# Mutating a helical minibinder against a Curtobacterium DUF3060 protein

The target is a DUF3060 domain-containing protein from Curtobacterium, and the sequence used may be one domain of it. Its site spans several strands and nearby loops, mixing hydrophobic, polar and charged side chains.

Target sequence: MRTIRTLATATVAVALALGATACSGGDQKTPTPSPTASIVDTVYNECIDGAVQLWDEDGDDEPITAKDCDAANLISSERSYQLDGIKVITVEASKTTIDVSDAERVVITGDDNTVRWTGSEPAVEDQGQGNTVTPA

Starting binder, an 86-residue minibinder with three helices: DDEKKKDRRGRKRYIIRRLRRVIRRRYRLIDYLRNQNKKKDNDAERALIKQMLKRLEQLIQLLELLKSSGDDELTDEIMKEIKKLI

Co-folded model of the target and the binder:
Amino acid sequence: MRTIRTLATATVAVALALGATACSGGDQKTPTPSPTASIVDTVYNECIDGAVQLWDEDGDDEPITAKDCDAANLISSERSYQLDGIKVITVEASKTTIDVSDAERVVITGDDNTVRWTGSEPAVEDQGQGNTVTPA
Amino acid sequence: DDEKKKDRRGRKRYIIRRLRRVIRRRYRLIDYLRNQNKKKDNDAERALIKQMLKRLEQLIQLLELLKSSGDDELTDEIMKEIKKLI
Repeated sequence: MRTIRTLATATVAVALALGATACSGGDQKTPTPSPTASIVDTVYNECIDGAVQLWDEDGDDEPITAKDCDAANLISSERSYQLDGIKVITVEASKTTIDVSDAERVVITGDDNTVRWTGSEPAVEDQGQGNTVTPA
Repeated sequence: DDEKKKDRRGRKRYIIRRLRRVIRRRYRLIDYLRNQNKKKDNDAERALIKQMLKRLEQLIQLLELLKSSGDDELTDEIMKEIKKLI
């Protein structure tokens, strides 16, 4: 039973930018979609223009760190982070423990994260669930 | 093999649902940051937004490829790549 209409995409409005899916030439034999070759443009774990995307594929237990950067987005879930002097911190990850110092803003979209801060109290926007932001 | 096909279909459906949630949350995050940046211009936030938009485009492309993929081997390859990013 291959009923494709599974999710009534109430959020389909997001796909506006794609307007027309190029379905004509592709059929099932599709353009060779080597995802790594044609989609790998994001540079992770490098500060570029003051911002970094933090993603650790290795999954070791060492805290994820970043330095010499003004903004960081935390992607890897179930990890700990130690971020000193980063002013803007966004948390897409879930189930993390995050130690920050002198942060100005923390924005959380993931769930079940624990953020502990020192220094100046950051402004907090919590769009997720189960998150805790407390002074260390 | 019917059990292999059934398992693959279930994993594909699960990954599509999860990827759509990630995309929606990412879009909301970008929108919030843009509104904050209108109030107080911040070069690092602008760079963060630019990076996030690029990642959002990539995730949408992966979602579309997964949805249109009919070949079992290609589907498995796409799902493996997506799992590394979710």

All structures and outcomes here were computed, and none was checked by experiment. Each design added mutations to the best binder so far, called the reference, and was compared with it. Mutations always refer to the binder.

## Design 1: R17E+L48F

The R17E+L48F variant's predicted engagement with the target faded. Position 17 had no stable contact either way. L48, in helix 2, had rested against target A51, A71 and A72. Phenylalanine also reached target N73 and T90, but binder E45, M52 and R55 lost contacts, suggesting that the ring crowded its neighbors.

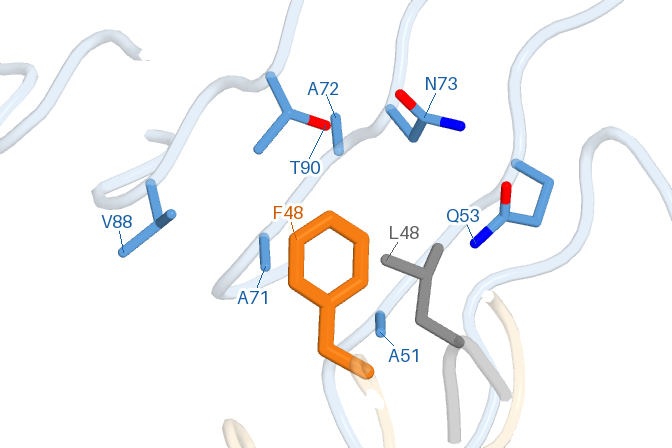
L48F beside target A51, A71, N73 and T90, with the old side chain gray, the new one orange and target residues blue. Each close-up shows one of several predicted models, with close polar atoms joined by dashes; some don't hold up in repeat predictions, and the text doesn't count them.

## Design 2: Y32F+L48F

Relative to the reference, Y32F+L48F weakened the modelled association. In helix 1, F32 kept tyrosine's contacts with target V107 and E125. F48 again spread toward target N73 and T90, and binder E45 and R55 again lost contacts. The repetition cast suspicion on F48, though it was never tried alone.

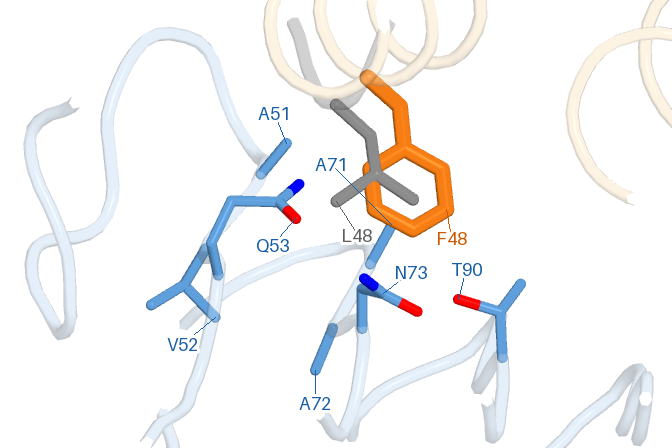
L48F among target A51, A71, A72, N73 and T90.

## Design 3: E64T+K84R

Adding E64T+K84R was expected to make binding about the same. Position 64 stayed off the interface. In helix 3, K84's backbone had hydrogen-bonded to target W55, whereas arginine lay against W55 and formed a salt bridge with target E57. Binder R55 lost some packing, which may have offset that gain.

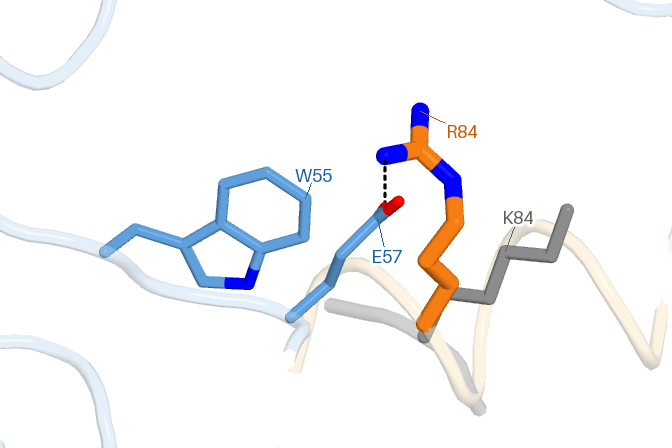
K84R next to target W55 and E57.

## Design 4: L29I+L48V

In this model, L29I+L48V appeared to leave the binder worse at binding. L29, in helix 1, had covered target T90, E92, V107 and T109; isoleucine met only T109 and Q127. V48 gave up target A51 and A72 while gaining T90, and the binder moved. Beta-branched side chains may have fitted these spots less well than leucine.

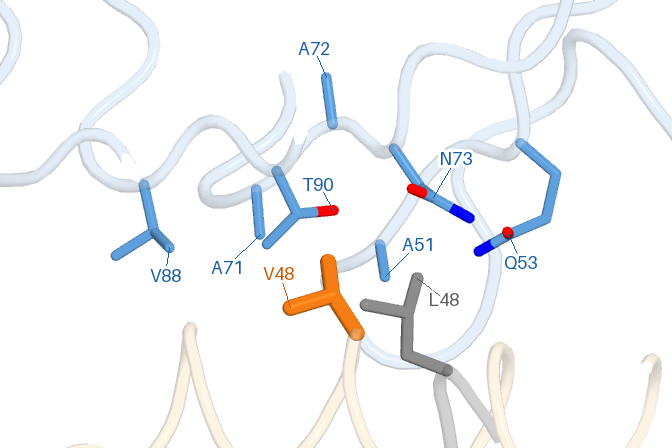
L48V near target A51, A71, A72 and T90.

## Design 5: Q51Y+E81L

Predicted engagement fell with Q51Y+E81L. Q51, in helix 2, had hydrogen-bonded to target Q53 and the backbone of target I48 and A51. Tyrosine kept some packing but none of those bonds, probably because it lacks an amide's paired donor and acceptor. L81, in helix 3, added target V40 to its T36 contact.

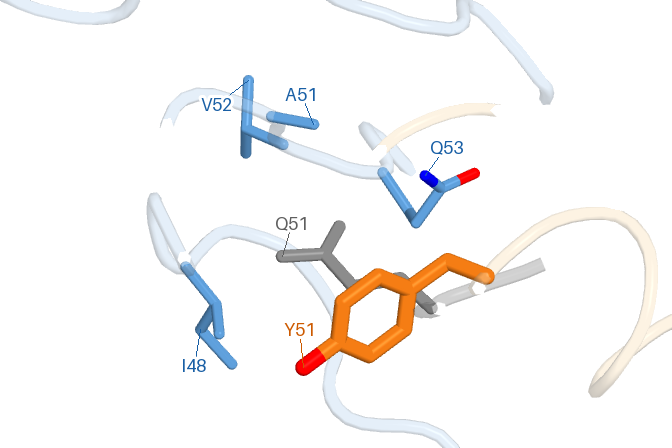
Q51Y with target I48, A51, V52 and Q53.

## Design 6: R17K+D43E

R17K+D43E left the computed association essentially unaltered. Position 17 still had no lasting contact, and position 43, in helix 2, only grazed target D49 before and after. Both mutations preserved charge outside the main interface, which fits the outcome.

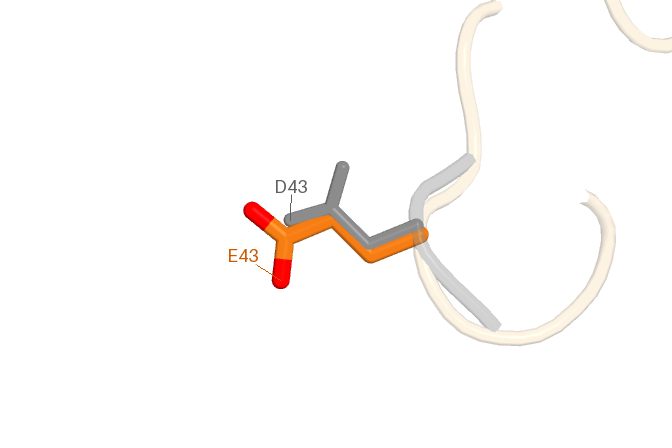
D43E, with the old binder overlaid on the new pose and no target residue near enough to draw.

## Design 7: Y32R+L85M

Adding Y32R+L85M was predicted to make binding weaker. R32 formed a salt bridge with target E125 and reached Q127, but left V107. Position 85, in helix 3, remained marginally in touch with target Y44 and I75. The charge pair apparently did not replace an aromatic ring over the valine.

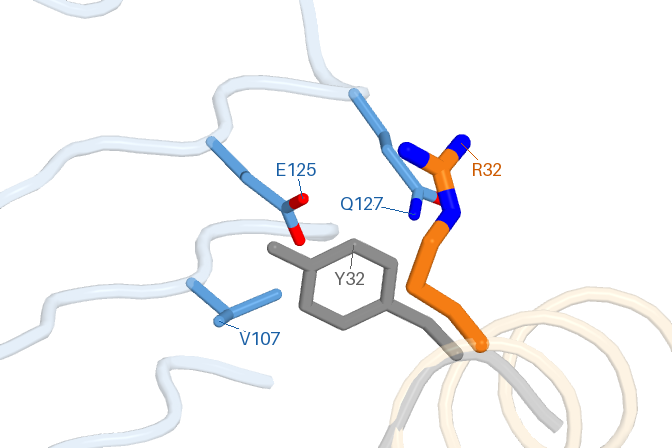
Y32R beside target V107, E125 and Q127.

## Design 8: Y32Q+R55F

Y32Q+R55F appeared to leave the modelled binder worse at binding. Q32 hydrogen-bonded to target E125 and Q127 but lost V107. R55, in helix 2, had contacted target T42, Y44, Q53 and I75, with a hydrogen bond to Y44 and a salt bridge to E92. Phenylalanine, uncharged and unable to donate such bonds, kept only the T42 and Y44 packing. Either mutation could have been responsible.

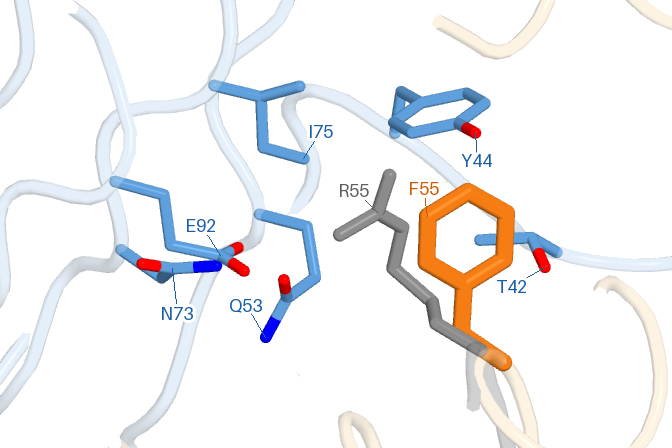
R55F among target T42, Y44, Q53, I75 and E92.

## Design 9: A47D+L48N

The A47D+L48N variant's predicted engagement dropped sharply. In helix 2, D47 stayed against target D49, putting acid beside acid. N48 hydrogen-bonded to target Q53 and T90 but lost A72, and the binder repositioned. Charge repulsion and a polar amide on an alanine-rich patch were both plausible costs.

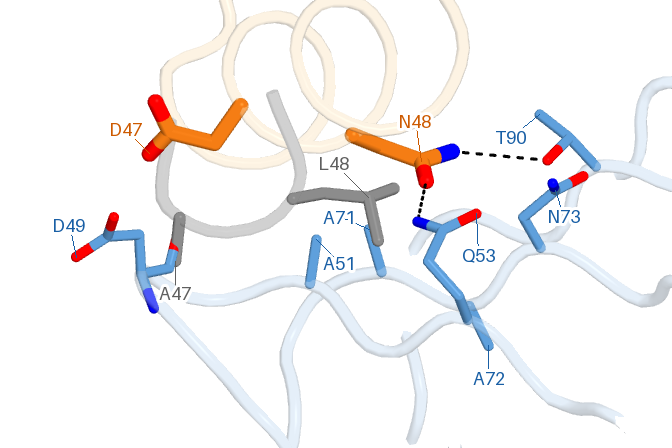
L48N and A47D near target D49, A51, Q53, A71 and T90.

## Design 10: E45Y+L85Q

Relative to the reference, E45Y+L85Q strengthened the predicted association. In helix 2, Y45 kept the contact with target V88 and replaced glutamate's salt bridge to target R105 with a hydrogen bond. Binder Y32 also engaged R105. Q85 met target V40 and hydrogen-bonded to target Y44, which leucine had only brushed.

Tyrosine plausibly suited a spot offering both a hydrophobic surface and a polar partner, but either end of the interface could have supplied the gain. This design became the reference, carrying both mutations forward.

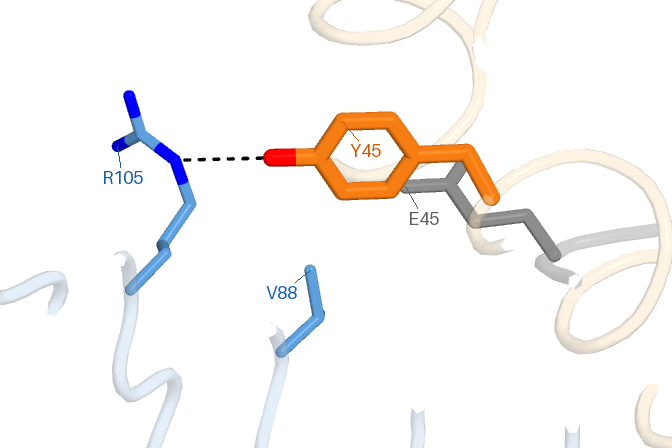
E45Y beside target V88 and R105.

## Design 11: D1N+Q58Y

Adding D1N+Q58Y was expected to make little difference to binding. The N-terminal residue had no stable contact. Q58, in helix 2, had lain against target I39 and hydrogen-bonded to D41 and T42, while tyrosine held no steady contact and the binder shifted. The contacts did not explain why this was tolerated.

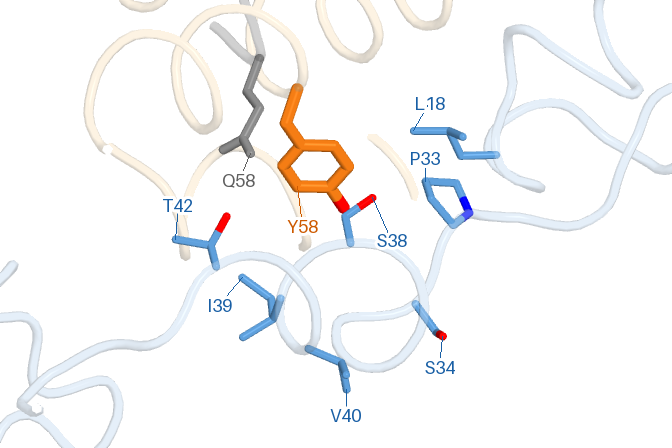
Q58Y near target S38, I39, V40 and T42.

## Design 12: Y32K+Y45M

In this model, Y32K+Y45M left the binder much worse at binding. K32 formed a salt bridge with target E125 but lost V107 and R105. M45 kept target V88 but lost the hydrogen bond to R105. Removing both tyrosines from around that arginine, and introducing a positive charge nearby, probably explained the size of the drop.

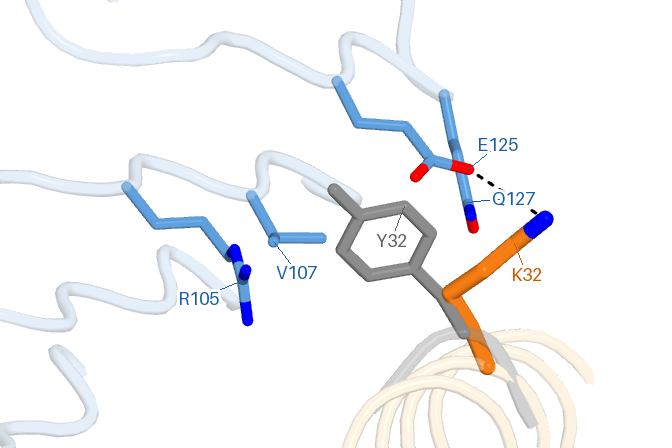
Y32K with target R105, V107, E125 and Q127.

## Design 13: D43A+Q58Y

The D43A+Q58Y variant's predicted engagement remained about steady. A43 gave up a faint contact with target D49. Y58 stayed on target I39 this time, but lost the hydrogen bonds to D41 and T42 as the binder moved. Again, the lost contacts did not account for the neutral result.

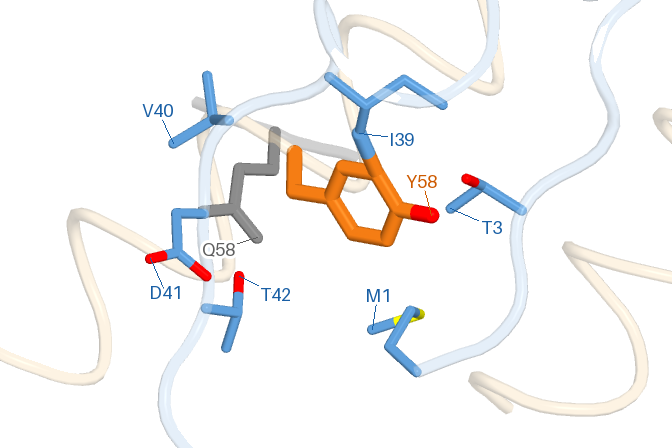
Q58Y beside target I39, V40, D41 and T42.

## Design 14: L33E+L48A

L33E+L48A greatly weakened the modelled association. In helix 1, E33 traded leucine's contact with target T90 for a salt bridge to R105. A48 left target A51 and A71 and touched only V88. The binder shifted, and its L29 lost target T90 and E92. Losing both leucines likely hollowed out the hydrophobic center of the interface.

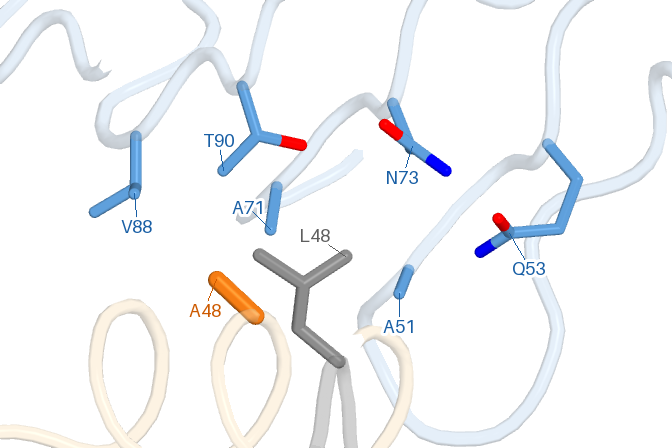
L48A among target A51, A71, V88 and T90.

## Design 15: M52Y+L65F

Adding M52Y+L65F was predicted to make binding weaker. Both positions lay in helix 2. Y52 kept methionine's contacts with target N73 and T90 and added hydrogen bonds to them, while F65 stayed on target P35. Binder L33, K54 and R55 lost interactions, so the added bulk may have disturbed the surrounding fit.

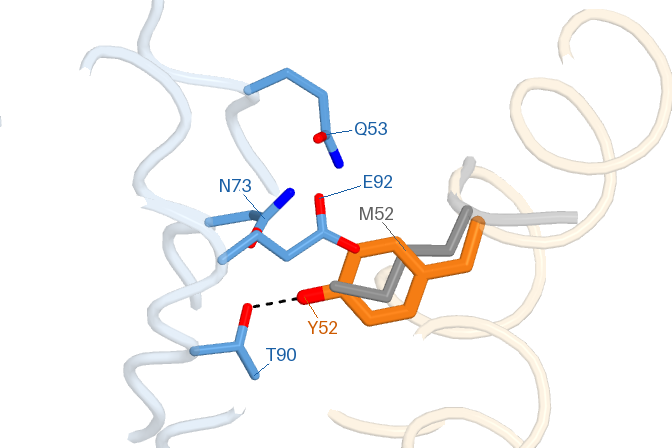
M52Y near target Q53, N73, T90 and E92.

## Design 16: M52T+I86Q

In this model, M52T+I86Q appeared to leave the binder better at binding. T52 gave up target N73 and T90, and the C-terminal Q86 only skimmed target S77, so direct contacts did not explain the gain. Elsewhere, binder R26 regained packing against target E92 and binder E57 met target V40, although binder L29 and L33 lost contacts.

A smaller residue at 52 may have let the helices settle differently, but its effect was not separated from I86Q. Both were carried into the new reference.

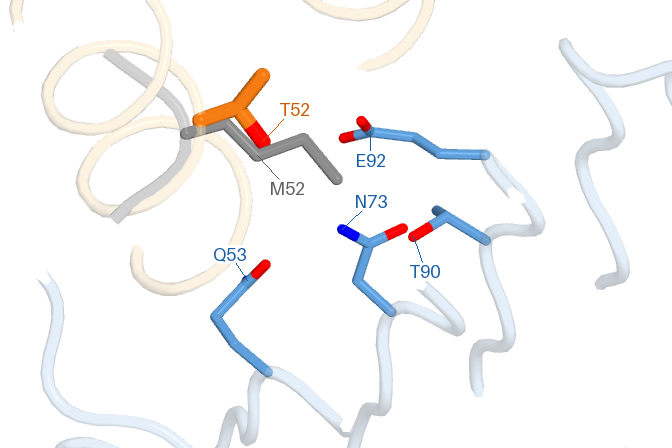
M52T near target Q53, N73, T90 and E92.

## Design 17: A44E+Q58Y

Predicted engagement declined with A44E+Q58Y. In helix 2, A44 had sat against target D70, and glutamate brought a like charge to that spot. Y58 kept target I39 but lost V40 and the hydrogen bond to T42. The binder shifted, and its E57 and Q61 also left V40. Repulsion and loosened loop contacts could both have contributed.

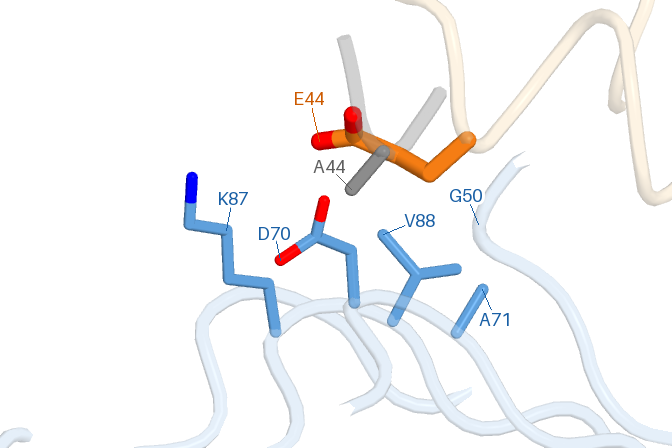
A44E beside target G50, D70 and A71.

## Design 18: Q58Y+E77Y

Relative to the reference, Q58Y+E77Y weakened the computed association. Y58 merely grazed target V40. In helix 3, E77 had hydrogen-bonded to target S34 and T36, whereas tyrosine kept only the contact with P35. Both mutations removed polar bonds to the same loop, a likely cost, though Q58Y had been tolerated on the previous reference.

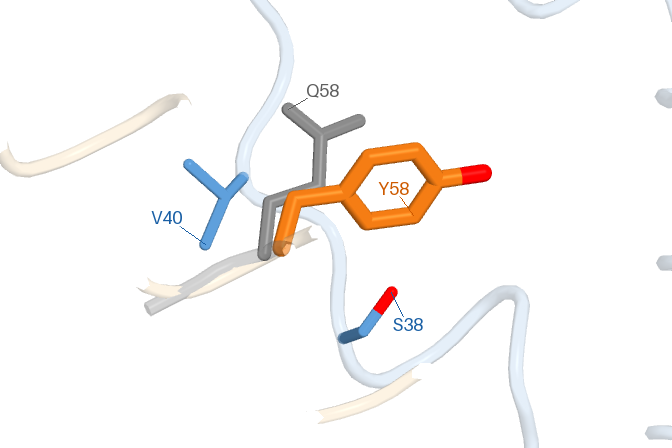
Q58Y near target S38 and V40, with the old binder overlaid on the new pose.

## The final binder: E45Y+M52T+L85Q+I86Q

Design 16 was the best overall. It was predicted to bind better than the starting binder, and its interface was modelled with confidence.

Final sequence: DDEKKKDRRGRKRYIIRRLRRVIRRRYRLIDYLRNQNKKKDNDAYRALIKQTLKRLEQLIQLLELLKSSGDDELTDEIMKEIKKQQ

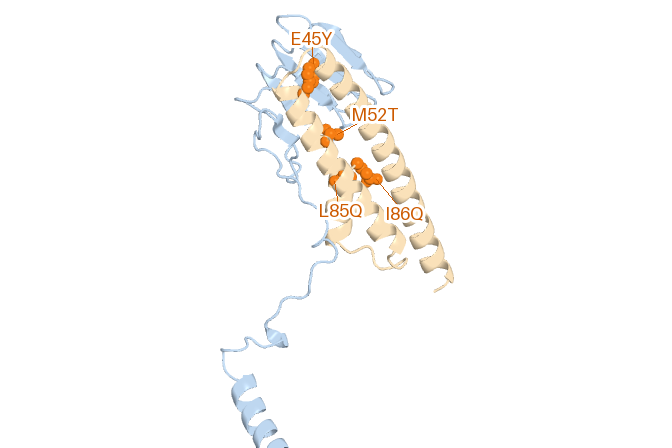
The final complex, with the target pale blue, the binder pale orange and side chains that differ from the start as orange spheres.

## What this target wants from a binder

The predictions favored a hydrophobic center surrounded by well-placed polar groups. Because mutations came in pairs, the preferences at single positions are inferences.

At the center, they favored binder L48 over target A51, A71 and V88, and L29 over target T90, V107 and T109. Every design that made position 48 larger, smaller or polar fared worse. Tyrosines at binder 32 and 45 were favored around target R105, with their rings against V107 and V88.

The polar network rested on the amide of binder Q51, bonded to target Q53 and nearby backbone, and on binder R55, which reached target Y44, Q53 and E92. Binder Q58 and E77 held the target loop from S34 to T42, with mixed evidence for needing glutamine at 58. Binder R25 paired with target D111 throughout the step from starting to final model, but was never mutated. Threonine at 52 and glutamines at 85 and 86 accompanied gains without making firm contacts in the final model.

The predictions argued against acids at binder 44 and 47, which face target D70 and D49, and against bulky rings at 48, 51, 52 and 55. They also disfavored trading hydrophobic contacts at 32 or 33 for salt bridges. New hydrogen bonds and charge pairs often appeared in designs predicted to bind worse, so they were a poor guide unless the surrounding fit was preserved.